# A Helical Minibinder on a Roadblock/LAMTOR2 Domain

The surface we are looking at belongs to a Roadblock/LAMTOR2 domain-containing protein from Nitrososphaerota. It is a largely hydrophobic patch where beta strands meet the C-terminal helix, bordered by loops and a few lysines. The binder covering it was a three-helix miniprotein of 63 residues.

The target sequence: MCINQKIDSKVRFAGVINSRGRLIAGGMVESKTRLGDRKRDEMLYMELALRVKMRSEFDDDLGKVRFSMSLREKLIVMSFPMKNDIMMVSMERKTQFEKIASSILKLIEKL

The starting binder: MSKQKKDELALKASLIAGVLQLPSAENRKRATAELEEAKRRAGGSVALWRKDGLKIIKRLLSQ

Structure prediction before any mutation:
């Protein structure tokens, strides 16, 4: 079987946000331009951390959130709760985001 | 959090971003396996893992 497939995975951001909404590692990929400004991005990190905390209220009933995603007109934002922190990944719009989410889950576990 | 732990998290985020830039699923799987092995060889050294890990990503991106 010959597999020759082009997949365009245009990651814009990969970083670690702590439970207080602070970016503590990583960030914008060097070749990418920030869409908003630093202050707006910090508000987004705080919102993301709050959502993870609020959703954990249902962990006893529903199990832990493995990842969540916002499909926006200009980009996709994914968050992956970890033990104490959250891996945030943003990317340009594409049709294969399910495969990308699965890949990130595996990478977080293995690395 | 210690400086070494922050450096390791930053490297992990960079390597994940690098793997996701690879266009083929096969190269992403290969990169993941090679990065795991490079981490084992680094024996806890973030500096060595960064050096080897970024070389792996750069090589696979050039294919």
């Amino acid at each position: 079987m010959c597999i020759n497939q082009k997949i365009d995975s245009k990651v814009r951001f990969a970083g670690v946000i702590n439970s207080r909404g602070r970016l503590i590692a990583g960030g914008m990929v060097e070749s990418k331009t920030r869409l908003g400004d630093r202050k707006r991005d910090e508000m987004l990190y705080m919102e993301l951390a709050l959502r993870v905390k609020m959703r954990s209220e249902f962990d006893d009933d529903l199990g832990k959130v493995r990842f969540s995603m916002s499909l926006r007109e200009k980009l996709i934002v994914m968050s992956f709760p970890m033990k104490n922190d959250i891996m945030m990944v943003s990317m340009e719009r594409k049709t294969q985001f399910e495969k990308i989410a699965s890949s990130i889950l595996k990478l977080i576990e293995k690395l | 959090m210690s400086k070494q732990k922050k450096d390791e998290l930053a490297l992990k985020a960079s390597l994940i971003a690098g793997v996701l830039q690879l266009p083929s699923a096969e190269n992403r799987k290969r990169a993941t396996a090679e990065l795991e092995e490079a981490k084992r060889r680094a024996g806890g050294s973030v500096a060595l893992w960064r050096k080897d890990g970024l070389k792996i990503i750069k090589r696979l991106l050039s294919q």

The binder's first helix lay across the target's strands and C-terminal helix, its second ran along that same target helix, and its third reached the target's last residue, Leu111. All the structures and binding changes here came from computational prediction, with nothing measured at the bench. Each variant carried mutations in the binder and was compared with its parent sequence, the best design up to that point.

## The target's C-terminal helix and neighboring strands

We begin with tryptophan in place of Thr32, a second-helix residue that rested against target Leu107. The predicted effect was strongly negative. The tryptophan kept that contact and also reached target Lys106 and Lys110, so touching more residues was no guarantee of a better interface. Probably the ring was too bulky for the space between the helices.

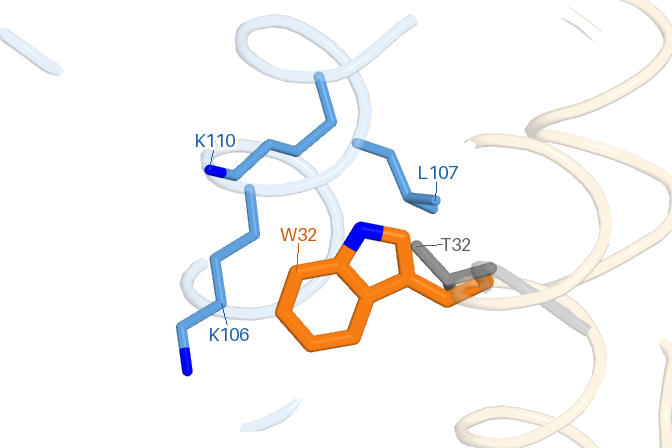
Tryptophan (orange) in place of Thr32 (gray), with target Lys106, Leu107 and Lys110 in blue. These views use one predicted model apiece and draw its polar contacts as dashes; only those that persist from model to model count as bonds in the text.

Target Leu107 also met Ile16, in the binder's first helix. A variant with proline in place of Ile16 was predicted to bind far worse, and it could not be placed reliably on the target. Proline lacks the amide hydrogen that a helix needs, so it may have distorted the backbone as well as removing a hydrophobic contact.

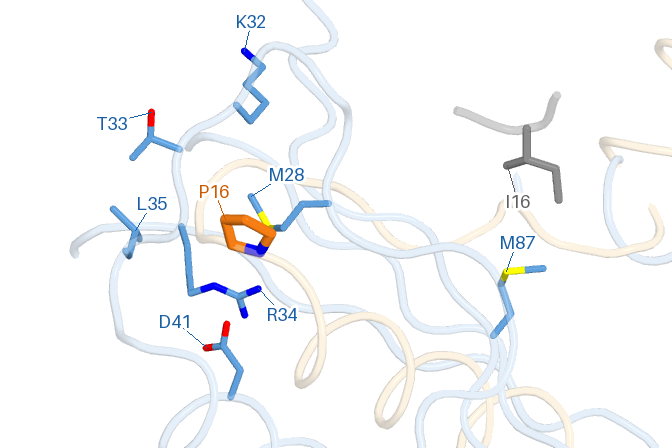
Proline in place of Ile16, overlaid on the parent's pose, with target Met28, Lys32 and Leu35.

One turn earlier, binder Ala13 sat against Ala14 on a target strand. Isoleucine in place of Ala13 was disfavored by the calculation. It added contacts with target Val16 and Met87, while binder Leu20 lost target Ile100. The larger side chain may have propped the helix away from the strands.

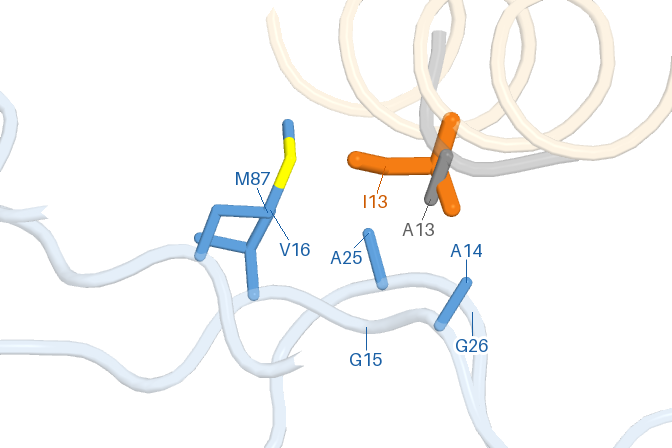
Isoleucine in place of Ala13, with target Ala14, Val16 and Met87.

The next variant combined aspartate in place of Ile16, tryptophan in place of Ala17 and isoleucine in place of Trp49. Ile16 had contacted target Leu107, Ala17 had grazed target Val11, Ala14 and Val29, and Trp49 had leaned on target Leu111. The set was predicted to be severely deleterious, with no dependable binding geometry. Burying a charge at position 16 was a plausible cause, though the effects could not be separated.

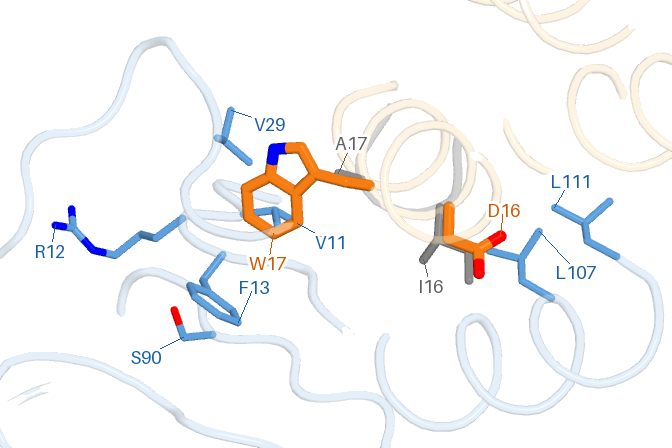
Tryptophan in place of Ala17 and aspartate in place of Ile16, overlaid on the parent's pose, with target Val11, Val29 and Leu107.

Then came tyrosine in place of Arg28, a second-helix residue with no consistent partner on the target. This mutation was predicted to improve binding, and the variant became the parent sequence. The tyrosine hydrogen-bonded to target Lys10 and lay against target Ser103, although binder Leu20 lost target Ile100. A ring tipped with a hydroxyl probably suited this partly polar edge, and removing a positive charge near a lysine may also have helped.

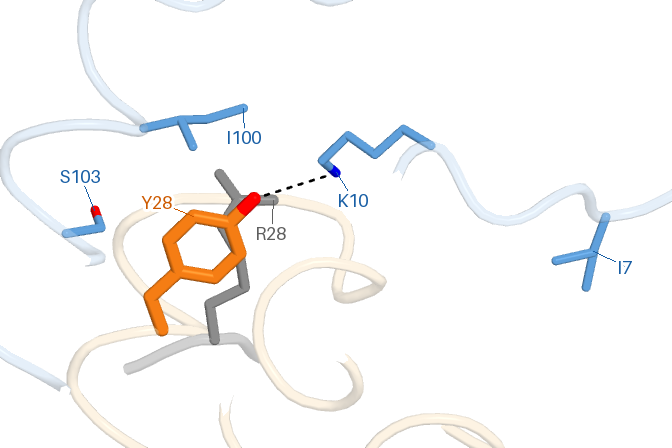
Tyrosine in place of Arg28, with target Lys10, Ile100 and Ser103.

## The binding face of the first helix

In this parent, binder Lys12 contacted target Met87, Ile108 and Leu111 and hydrogen-bonded to the Ile108 backbone. Binder Val19 met target Leu107, and binder Leu20 met target Val11 and Ile104. With tyrosines in place of Lys12 and Val19 and glutamine in place of Leu20, the design was predicted to bind much worse. No convincing complex emerged, perhaps because the rings crowded the interface while glutamine brought polarity to a hydrophobic spot.

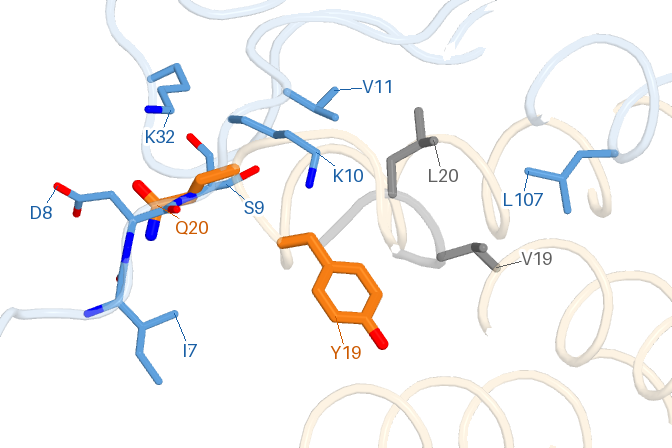
Glutamine in place of Leu20 and tyrosine in place of Val19, overlaid on the parent's pose, with target Ser9, Val11 and Leu107.

Another variant had alanine in place of Leu20, glutamate in place of Pro23 and isoleucine in place of Thr32. Leu20 had bridged target Val11 and Ile104, loop residue Pro23 had no regular partner, and Thr32 had touched target Leu107 and Lys110. The calculation strongly disfavored the combination. Binder Glu23 formed a salt bridge with target Lys10, and binder Ile32 added target Lys106, but the alanine only brushed target Val11 and Ile100. The gains apparently could not make up for the leucine's packing, although no mutation was isolated.

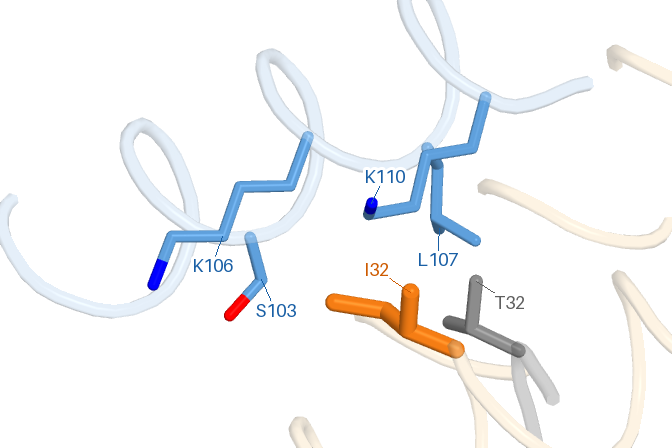
Isoleucine in place of Thr32, with target Lys106, Leu107 and Lys110.

Binder Ala10 lightly touched Ala25 and Gly26 in a target loop. For isoleucine in place of Ala10, the predicted effect was negative. The binder shifted, the isoleucine found no lasting contact, and binder Met1 and Leu9 lost target Ile24 and Val16, respectively. There seemed to be little room here beyond a methyl group.

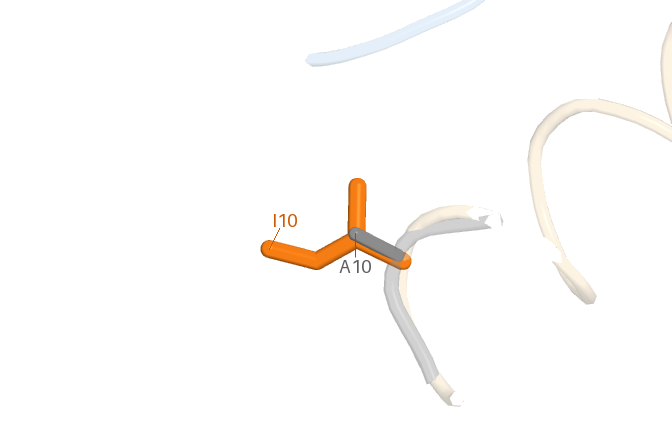
Isoleucine in place of Ala10, with the parent overlaid on the variant's pose.

Next were asparagine in place of Leu9, valine in place of Ala10 and serine in place of Ile16. Leu9 had covered target Val16, Ala10 had skimmed target Ala25 and Gly26, and Ile16 had spanned target Met87 and Leu107. These mutations were predicted to impair binding greatly, and the binder's position became uncertain. Trading two hydrophobic side chains for polar ones probably stripped away much of the helix's grip.

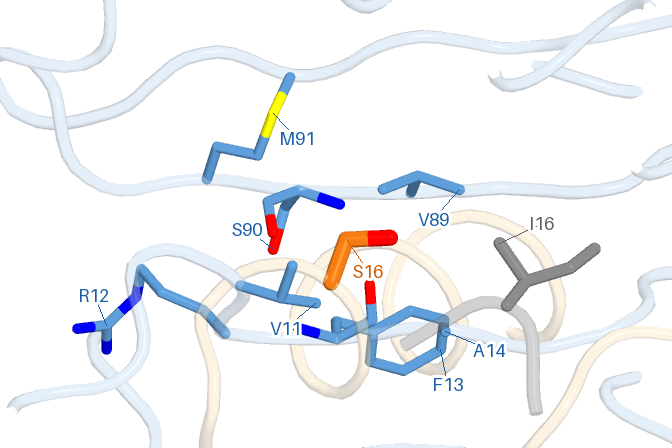
Serine in place of Ile16, overlaid on the parent's pose, with target Val11, Phe13 and Ala14.

Now consider arginine in place of Lys12, methionine in place of Ile16 and arginine in place of Thr32. Between them, the original residues had covered target Met87, Leu107, Ile108, Lys110 and Leu111. The variant was predicted to bind far worse and had no well-defined placement. Two of these mutations looked conservative, but all three altered shape, and the arginine at 32 may have been repelled by target Lys110.

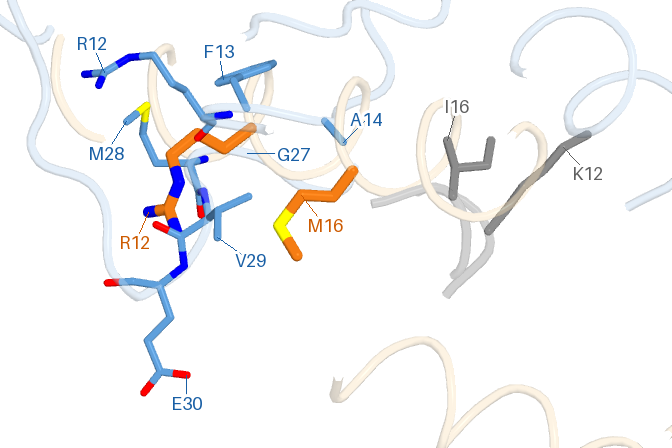
Methionine in place of Ile16 and arginine in place of Lys12, overlaid on the parent's pose, with target Phe13, Ala14 and Val29.

Leucine in place of Ala13 returned us to the position facing target Ala14. It was predicted to be highly deleterious. The leucine reached target Val16 and Met82, but the binder moved, and its Met1, Leu9 and Leu20 lost target Ile24, Val16 and Val11, respectively. As with isoleucine, extra bulk seemed to keep the helix from seating closely.

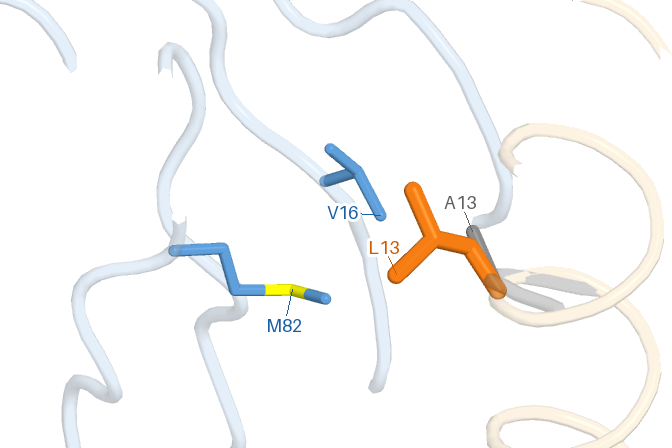
Leucine in place of Ala13, with target Val16 and Met82 and the parent overlaid on the variant's pose.

## Around the target's C-terminus

In the second helix, binder Leu35 nestled against target Leu111. Alanine in place of Leu35 was heavily disfavored by the calculation, which gave no reliable arrangement of the two chains. The leucine probably helped enclose the target's terminal side chain, and it may also have supported the binder's own fold.

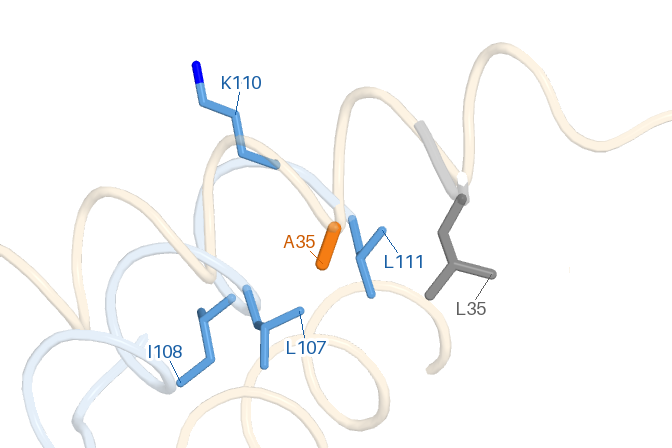
Alanine in place of Leu35, overlaid on the parent's pose, with target Leu107, Lys110 and Leu111.

A further variant carried tryptophan in place of Leu20, tyrosine in place of Glu36 and valine in place of Trp49. Leu20 had met target Val11 and Ile104, while the other two had met target Lys110 and Leu111, respectively. The predicted effect was sharply negative, and no trustworthy contacts could be read. Too much bulk at 20 or too little at 49 could have contributed, as could the lost charge at 36.

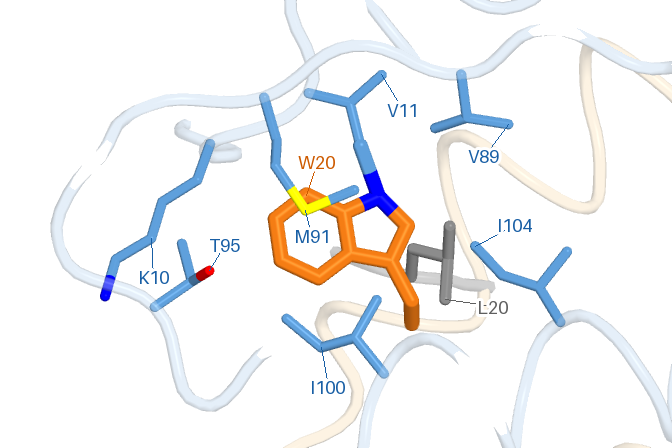
Tryptophan in place of Leu20, with target Val11, Ile100 and Ile104.

Methionine in place of Glu36 changed only that neighbor of target Lys110. This variant was predicted to bind worse. Methionine still lay against the lysine, which suggested that glutamate's negative charge had offered an attraction that packing alone did not replace.

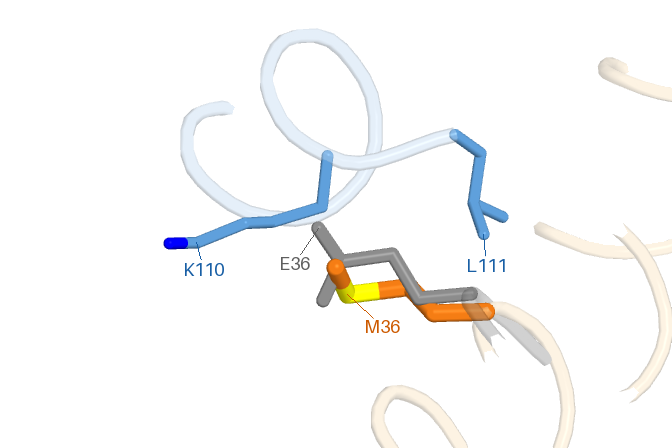
Methionine in place of Glu36, with target Lys110 and Leu111.

## The target's N-terminal segment

At the end of the first helix, binder Gln21 touched Ser9 in a target loop. Asparagine in place of Gln21 was predicted to be beneficial, and it joined Tyr28 in the parent sequence. The asparagine contacted target Ser9 and Val11 and hydrogen-bonded to the backbone of target Lys10 and Val11. Being one methylene shorter probably set its amide at a better distance from that backbone.

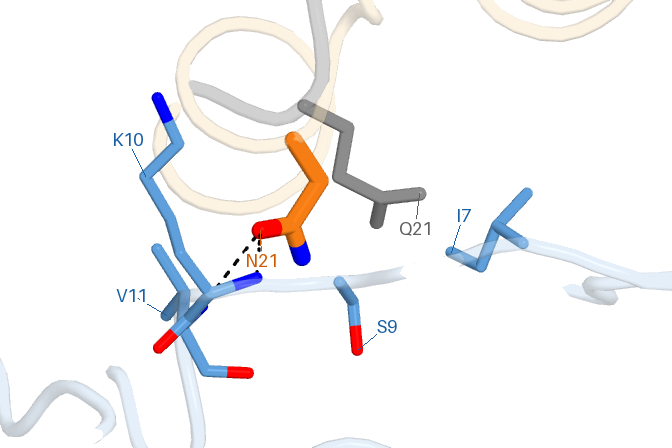
Asparagine in place of Gln21, with target Ser9, Lys10 and Val11.

Binder Ser14 made only glancing contact with the target's Met1 and Cys2. Glutamate in place of Ser14 was predicted to impair binding. It had no persistent partner on the target, and so small a change in contacts did not explain the result.

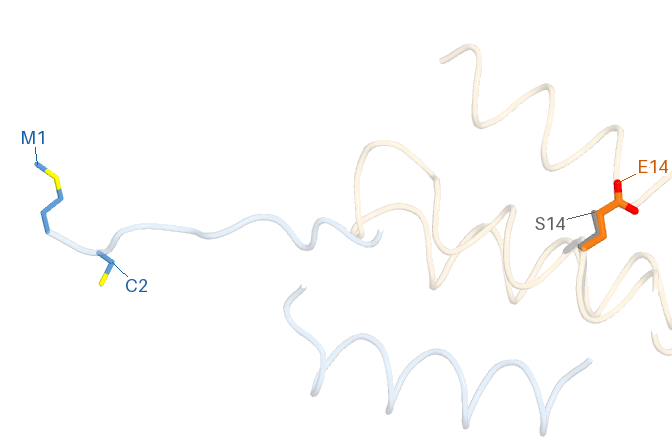
Glutamate in place of Ser14, with target Met1 and Cys2.

Glutamate in place of Ser14 then appeared alongside glutamate in place of Asp7 and leucine in place of Gly18, two first-helix residues that had not consistently touched the target. This variant was favored by the calculation, and all three mutations passed into the parent sequence. None of the new side chains held a steady contact, so the interface offered no explanation. Each favors a helix more than the residue it replaced, which may have stabilized the binder. Since Glu14 alone had been disfavored, the gain presumably depended on one or both of its companions.

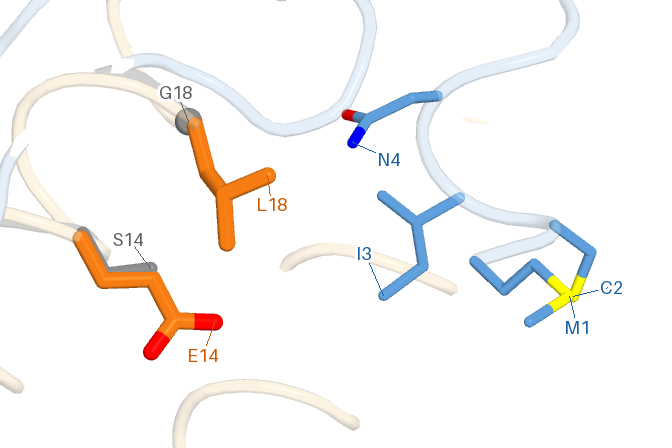
Glutamate in place of Ser14 and leucine in place of Gly18, with target Met1, Cys2, Ile3 and Asn4.

## The central patch and its rim

The following variant had valine in place of Leu18, tryptophan in place of Tyr28 and histidine in place of Leu35. Leu18 had no regular target partner, Tyr28 had engaged target Lys10 and Ser103, and Leu35 had rested on target Leu111. It was predicted to bind much worse. The tryptophan touched target Ile100 and Ser103 without the hydrogen bond to Lys10, the histidine stayed against Leu111, and the valine remained unengaged. The lost hydroxyl, a polar ring in a hydrophobic site and valine's weaker helix preference were all possible causes.

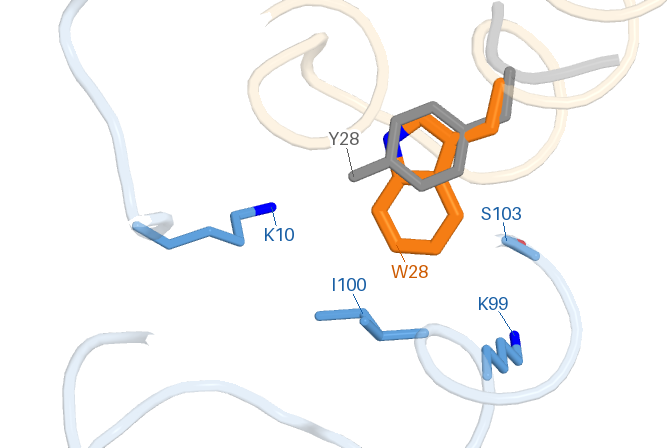
Tryptophan in place of Tyr28, with target Lys10, Ile100 and Ser103.

Another combination brought valine in place of Ala13, leucine in place of Val19 and asparagine in place of Leu61. Ala13 had fitted against target Ala14 and Met87, and Val19 against target Leu107, while third-helix Leu61 had no stable target contact. The predicted effect was strongly negative. The valine met target Ala14 and Gly15, and the leucine kept Leu107. Binder Glu36 gained a salt bridge to target Lys110, but binder Met1 lost target Ile24, binder Leu20 lost target Leu107, and binder Tyr28 lost its hydrogen bond. Crowding at 13 would fit the earlier variants, although the other mutations may have contributed.

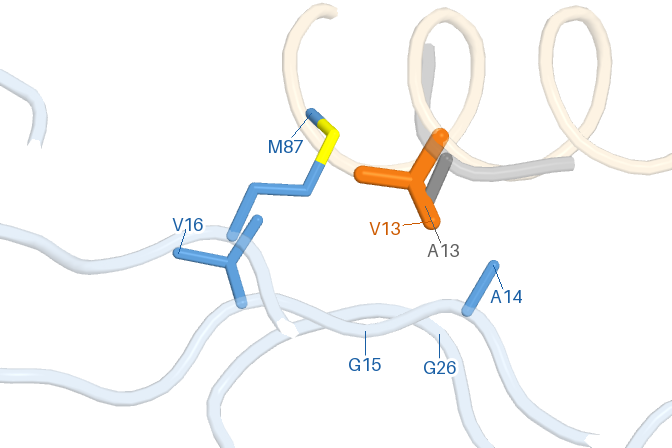
Valine in place of Ala13, with target Ala14, Gly15 and Met87.

## The interface as a whole

The best design overall carried glutamates in place of Asp7 and Ser14, leucine in place of Gly18, asparagine in place of Gln21 and tyrosine in place of Arg28. It was predicted to bind far better than the starting binder, with a confidently modelled interface.

Its sequence: MSKQKKEELALKAELIALVLNLPSAENYKRATAELEEAKRRAGGSVALWRKDGLKIIKRLLSQ

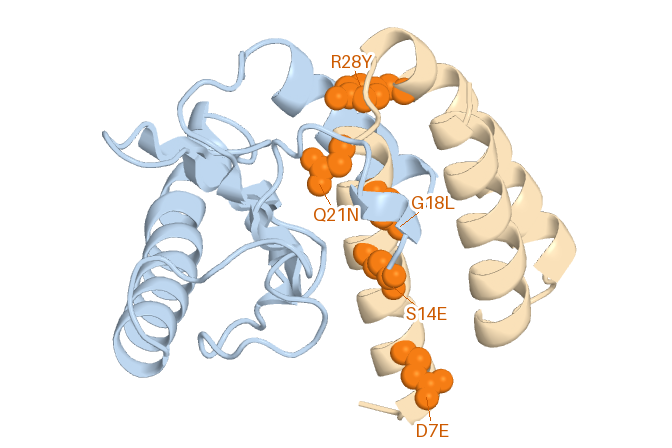
The final complex, with the target in pale blue, the binder in pale orange and side chains that differ from the start as orange spheres.

So what did this target want? The predictions favored a hydrophobic center, with binder Ile16 on target Met87 and Leu107, and binder Leu35 on target Leu111. Binder Leu9, Val19, Leu20 and Trp49 extended that surface, and binder Lys12 bonded to the target's backbone, though these five were changed only in combinations. Where the chains came close, small side chains were preferred: alanine at binder positions 10 and 13, and threonine over tryptophan at 32.

At the rim, the calculation favored well-matched polar groups, namely binder Asn21 for the backbone of target Lys10 and Val11, binder Tyr28 for target Lys10, and binder Glu36 beside target Lys110. Helix-friendly residues at binder positions 7, 14 and 18 were favored as a set. The predictions argued against proline within the first helix, polar or truncated side chains in the hydrophobic center, and extra bulk at the tight positions, even when that bulk touched more of the target.